The target is a ParB-like nuclease domain-containing protein from Chryseobacterium: MVREATVGQAKNWISTELGMQSVKAIDDIAGKLAKNDPFVFSQPIKVVQAEGKTFILNGHHRIEAAIKMGYEGSIPYQRIPASQISQHSGFSNISELLKAFGH

The starting binder is a nanobody, numbered sequentially: QVQLQESGGGLVQAGGSLRLSCAASGRTFSINAMGWFRQAPGKEREFVAAIFTSVPRTNYADSVKGRFTISRDNAKNTVYLQMNSLKPEDTAVYYCAARDRSGRTSPLSYWGQGTQVTVSS

In silico complex, binder last:
Amino acid sequence: MVREATVGQAKNWISTELGMQSVKAIDDIAGKLAKNDPFVFSQPIKVVQAEGKTFILNGHHRIEAAIKMGYEGSIPYQRIPASQISQHSGFSNISELLKAFGH
Amino acid sequence: QVQLQESGGGLVQAGGSLRLSCAASGRTFSINAMGWFRQAPGKEREFVAAIFTSVPRTNYADSVKGRFTISRDNAKNTVYLQMNSLKPEDTAVYYCAARDRSGRTSPLSYWGQGTQVTVSS
């Protein structure tokens, strides 16, 4: 089921992406958000929730862009069950993800 | 804080190999990932490879997959980048970087000084 978040909520989400620093990609998306481009969030952000934290599985650049430009709209997201994260990330299971990010 | 020191750069002919090292010191318990970025003259710094410090998960840029391998030695707080089948387009300054577990992925928390890799044809 698709849910909605604000930038204020998404600022607390933890990116699981290693080493992404494409300023051009982030700035391009931020520009599209400023123009109300409907395709930026046509696919929801994918997250998993565990131990009181929300981890971004897909959509890292889109979240960084929204934060950077102070996006005031709604961010659609889908919560992926912990048992299914291997289908939506590079992690084999939720225990591996939690270990990678500490407690 | 955390200090990162790269080594292993140099001049190599196309098709050759190099191994880069990056030693971390200071408050290393706080970092959860280490990796490599590179910057050629006049170009944006680009991601090369990264590894989590606590689990054996890696990520590679498409341009280096199959040729470069990142690994770590946790006892030494050191990551390595084995670069095989080098091409002239791999010529760049290679920077080690690390993510504080409380930090965001853009920008990364800590950066080394860089080591030059030059691949001649």

All structures and binding outcomes here are predicted, not measured.

## Variant 1: P107->S

With P107->S in the binder's CDR3, predicted binding is essentially unchanged. Neither proline nor serine keeps a steady contact with the target, so there is apparently little to gain or lose. The starting design remains the running best.

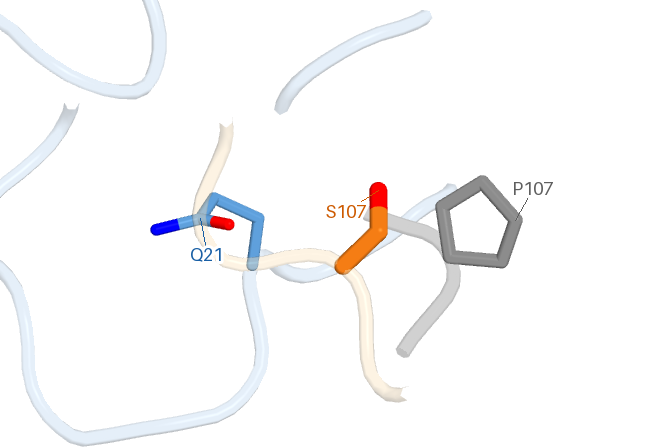
P107->S near target Q21, with the old side chain gray, the new one orange and target residues blue. Throughout, dashed lines are the polar contacts of just the one model drawn; a bond that most other predictions lack is treated as absent in the text.

## Variant 2: F52->G

F52->G, in CDR2, is computed to be strongly unfavorable. The phenylalanine rests against a hydrophobic patch formed by target L18, F91, A100 and F101. With glycine, the binder cannot be placed with confidence, which suggests that this ring anchors the complex. F52 stays.

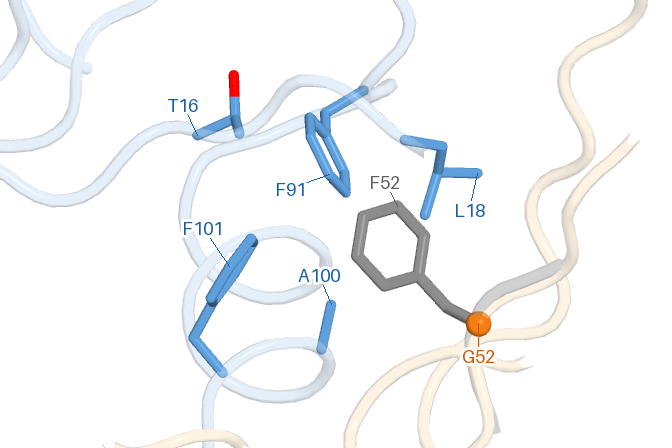
F52->G laid onto the earlier pose, with target L18, F91, A100 and F101.

## Variant 3: F52->Y

F52->Y scores about level with the running best. Tyrosine keeps all four packing partners and adds a hydrogen bond to the backbone of target T16. The bond may only repay the cost of taking a hydroxyl out of water, and the mutation is not adopted.

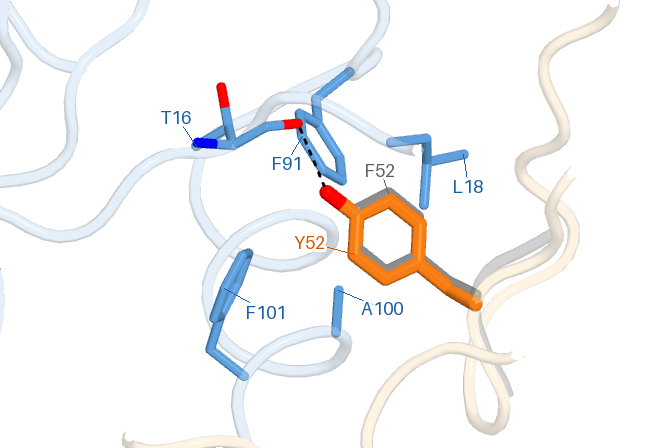
F52->Y among target T16, L18, F91, A100 and F101.

## Variant 4: S54->I/T105->Y

The modelled interaction gets weaker with S54->I/T105->Y. In CDR2, isoleucine meets target K99 just as serine does. In CDR3, a lightly touching threonine becomes a tyrosine that packs against target S15, I63, E64 and I67 and hydrogen-bonds to the E64 backbone. However, binder R104 loses its bond to the target K11 backbone and its salt bridge with E64. The ring may displace its neighbor, though neither mutation is tested alone. Both are dropped.

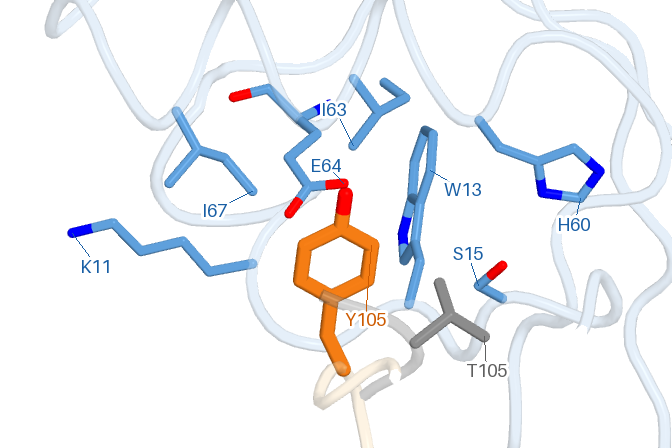
T105->Y near target S15, I63, E64 and I67, with the old binder laid onto the new pose.

## Variant 5: R57->I

Predicted binding is improved by R57->I in CDR2. Arginine's hydrogen bond to target S92 and salt bridge with E96 give way to isoleucine packing against F91 and E96. Elsewhere, binder N32 bonds to the target A100 backbone and binder R99 reaches target F101, while R104 loses its salt bridge. Extending the hydrophobic contact around F91 is plausibly worth more than polar links that compete with water. This variant becomes the running best.

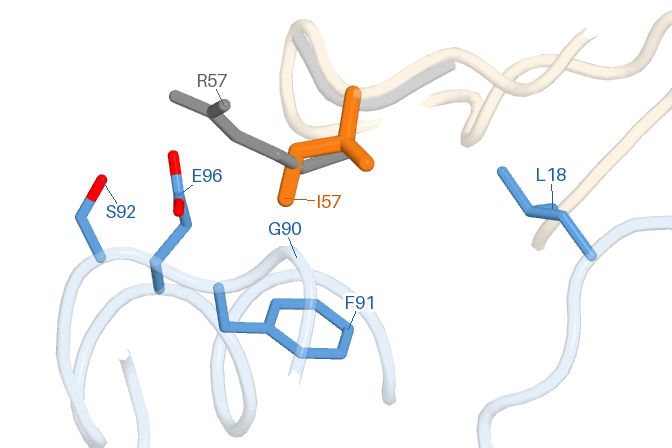
R57->I beside target F91, S92 and E96.

## Variant 6: F52->L/S106->G

F52->L/S106->G scores far below the running best. Leucine retains target L18, F91 and F101 but misses A100, with which binder N32 and V55 also lose contact. In CDR3, glycine lacks the hydrogen bond that the S106 backbone makes to target E64. Although binder R104 gains bonds, a poorly filled patch, a more flexible loop or both could account for the decline. Neither mutation is kept.

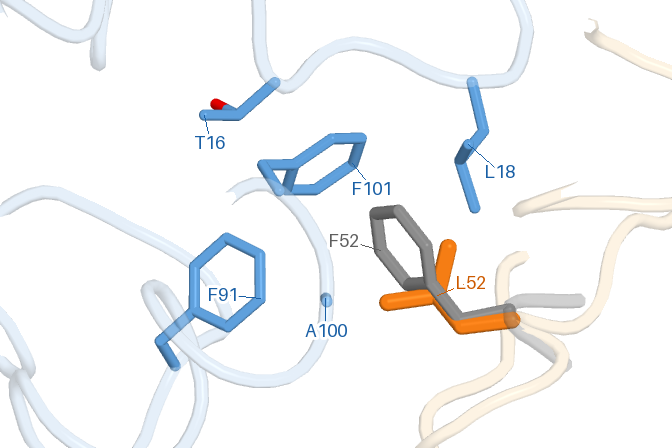
F52->L with target L18, F91, A100 and F101.

## Variant 7: S106->A

S106->A leaves predicted binding about the same. Alanine only grazes target Q21, I26 and E64, and the backbone hydrogen bond disappears, but binder R104 recovers its salt bridge with E64. The serine hydroxyl seems dispensable at this stage, though the running best retains it.

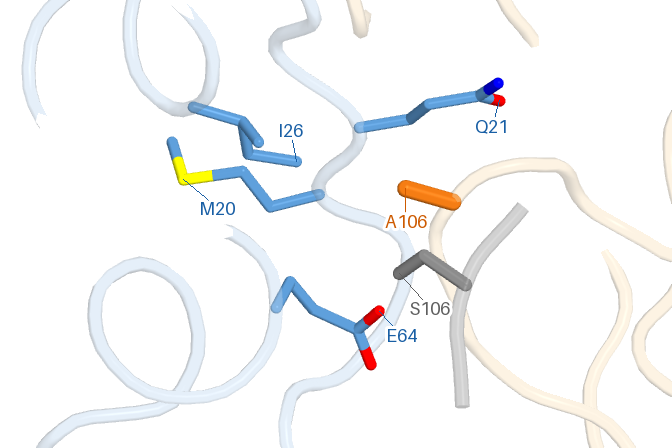
S106->A near target M20, Q21, I26 and E64.

## Variant 8: P56->H/R99->V

The predicted effect of P56->H/R99->V is strongly negative. The CDR2 proline only brushes target E96, and histidine finds no steady partner. In CDR3, R99 hydrogen-bonds to the target S15 backbone and packs against S15 and F101, all of which valine loses. The arginine is the likelier cause, although the pairing leaves this open. Both mutations are discarded.

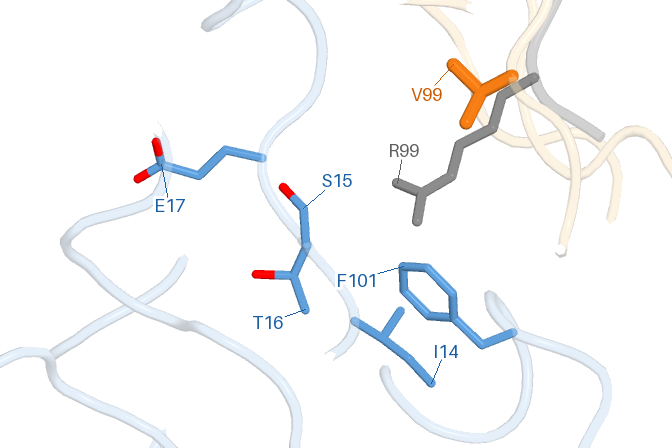
R99->V facing target S15, E17 and F101.

## Variant 9: T105->V/P107->D

T105->V/P107->D, both in CDR3, is computed to be roughly neutral. Valine trades threonine's hydrogen bond to target E64 for wider packing along the helix at I63, E64 and I67. Aspartate, like proline, hardly reaches the target. The lost bond and added nonpolar contact may cancel, and the running best stands.

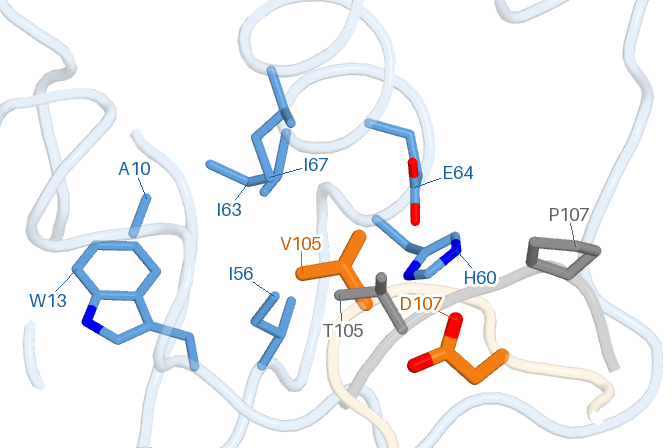
T105->V/P107->D with target I63, E64 and I67.

## Variant 10: P107->R/L108->F

The modelled interaction gets stronger with P107->R/L108->F in CDR3. Two largely idle positions now engage a target loop: arginine lies against Q21, and phenylalanine against G19, whose lack of a side chain can let a ring approach the backbone. Binder S106 gains contact with target E17 and R104 regains its salt bridge, while binder N32 and S54 lose hydrogen bonds. The credit belongs to the pair, which joins R57->I in the new running best.

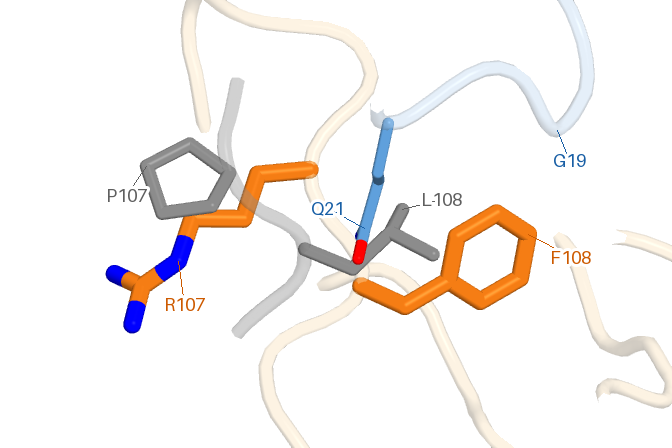
P107->R/L108->F against target G19 and Q21.

## Variant 11: R99->T/R101->F

Predicted binding is reduced by R99->T/R101->F in CDR3. Binder R99 now hydrogen-bonds to the backbone of both target S15 and E17, whereas threonine makes no lasting contact. At binder position 101, phenylalanine replaces a hydrogen bond to the target G102 backbone with packing against target F101 and G102. That packing apparently fails to offset the losses, and both arginines stay.

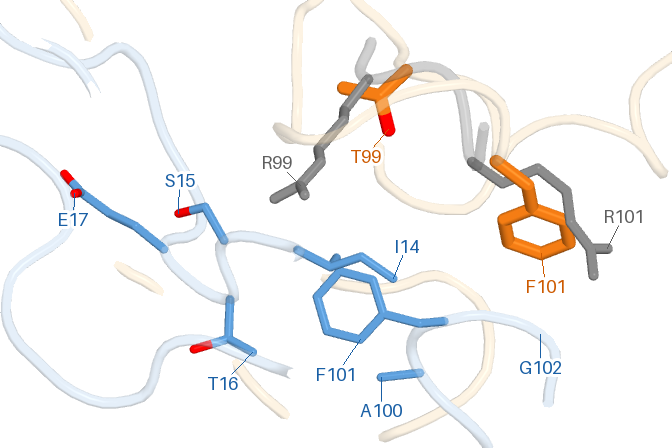
R99->T/R101->F with target S15, E17, F101 and G102.

## Variant 12: N32->S/R99->S

N32->S/R99->S is computed to be highly unfavorable. The CDR1 residue at 32 is peripheral before and after, skimming target A100. Serine at 99 loses all of the arginine's contacts, and binder R104 and T105 lose packing too. A new salt bridge from binder R107 to target E64 does not compensate. The results again point toward position 99 without isolating it, and the pair is set aside.

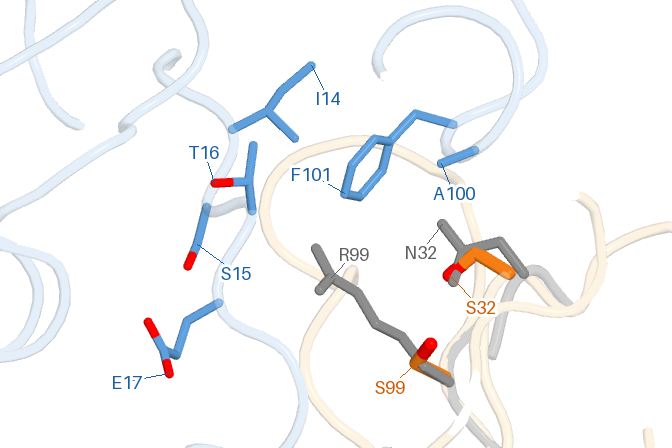
N32->S/R99->S near target S15, E17, A100 and F101.

## Variant 13: S106->N/F108->W

S106->N/F108->W scores below the running best. Serine at 106 hydrogen-bonds to the target M20 backbone; asparagine bonds to the G19 backbone instead, still touching E17. Tryptophan also bonds to G19 and shifts its packing from G19 to L18, while binder R104 loses contact with target W13. The contacts do not clearly explain the decline, though two larger residues may fit this loop less well. Neither is carried forward.

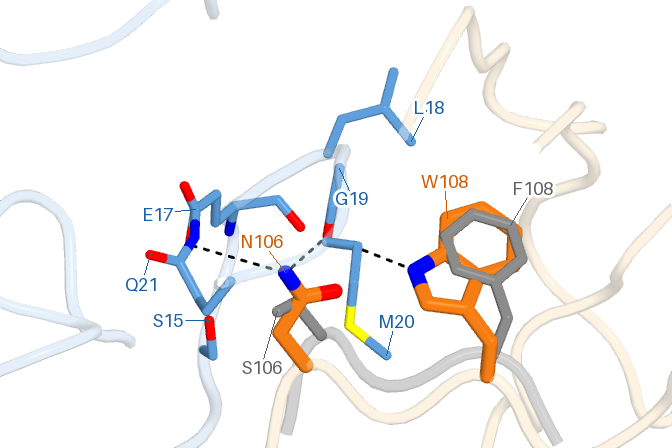
S106->N/F108->W along target E17, L18, G19 and M20.

## Variant 14: S106->V

The predicted effect of S106->V is negative. Valine touches target E17 and E64 but has no hydroxyl to bond with the M20 backbone, and binder T105 loses its packing against E64. Since alanine is tolerated in the earlier design, branching may matter as much as the missing bond. Serine stays.

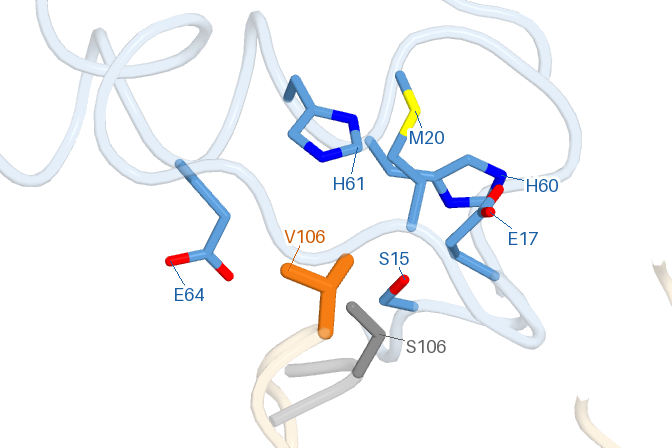
S106->V among target E17, M20 and E64.

## Variant 15: S106->I

With S106->I, predicted binding is reduced. Isoleucine reaches target E17, M20, H60 and H61, but it too forfeits the bond to the M20 backbone. Added nonpolar bulk seems a poor trade in these largely polar surroundings, and the running best is unchanged.

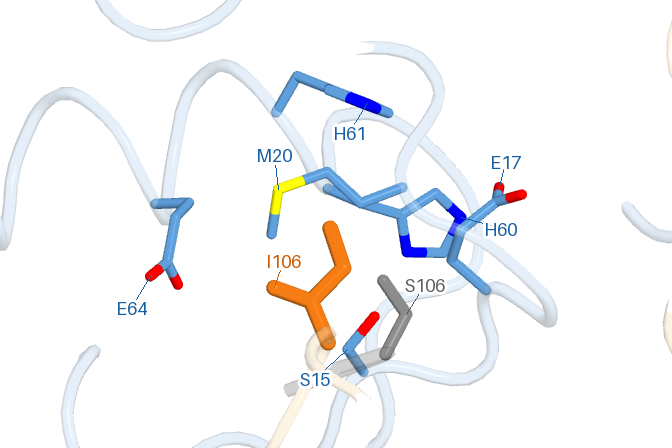
S106->I among target E17, M20, H60 and H61.

## Variant 16: R99->Y

R99->Y makes the modelled interaction much weaker. Tyrosine packs against target L18 and F101 but loses the bonds to the S15 and E17 backbone, and binder N59 loses its hold on L18. This single mutation shows that bulk alone does not replace R99. Together with the valine, threonine and serine variants, it suggests that the site needs a long side chain able to donate hydrogen bonds to backbone carbonyls. The mutation is dropped.

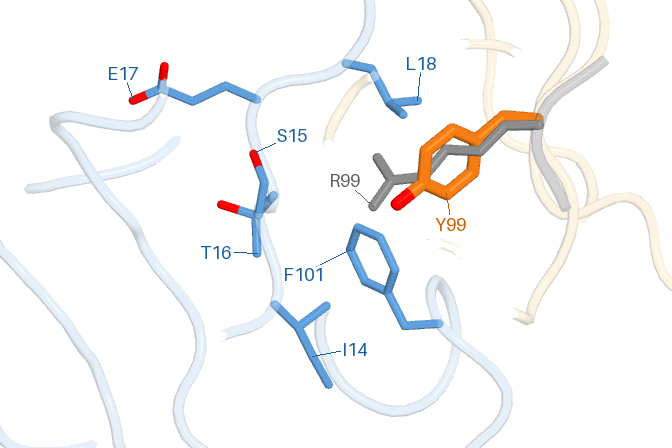
R99->Y with target S15, E17, L18 and F101.

## What the target wants

The best design overall is variant 10, carrying R57->I/P107->R/L108->F: QVQLQESGGGLVQAGGSLRLSCAASGRTFSINAMGWFRQAPGKEREFVAAIFTSVPITNYADSVKGRFTISRDNAKNTVYLQMNSLKPEDTAVYYCAARDRSGRTSRFSYWGQGTQVTVSS

Its predicted binding is far better than that of the starting design, and its modelled interface is moderately confident.

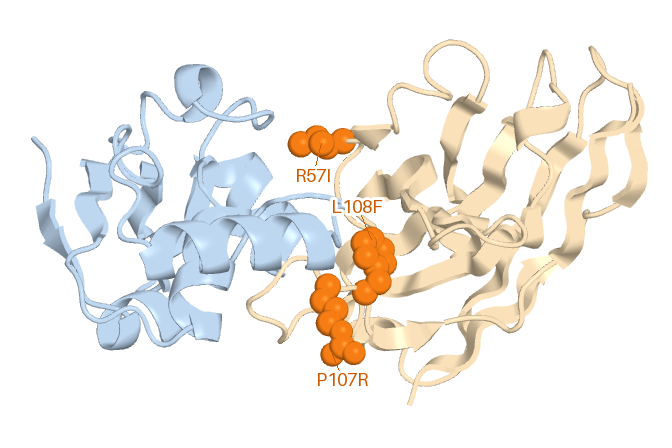
The final complex, with the target pale blue, the binder pale orange and the mutated side chains as orange spheres.

The predictions favor an aromatic ring, phenylalanine or tyrosine, at binder position 52 on the target's L18/F91/A100/F101 patch, with hydrophobic isoleucine at 57 extending the contact at F91. They favor arginine at binder position 99, bonded to the backbone of target S15 and E17. Binder R104 adds backbone bonds to target K11 and W13 and a salt bridge with E64, though its own replacement is untested. Along the target's E17 to Q21 loop, the preferred arrangement is a small serine at 106, followed by arginine and phenylalanine at 107 and 108.

The changes to avoid, by these predictions, are removing the ring at 52, putting short or aromatic residues at 99, and placing branched hydrophobic side chains at 106. Extra contacts do not reliably improve predicted binding when existing backbone hydrogen bonds are lost along the way.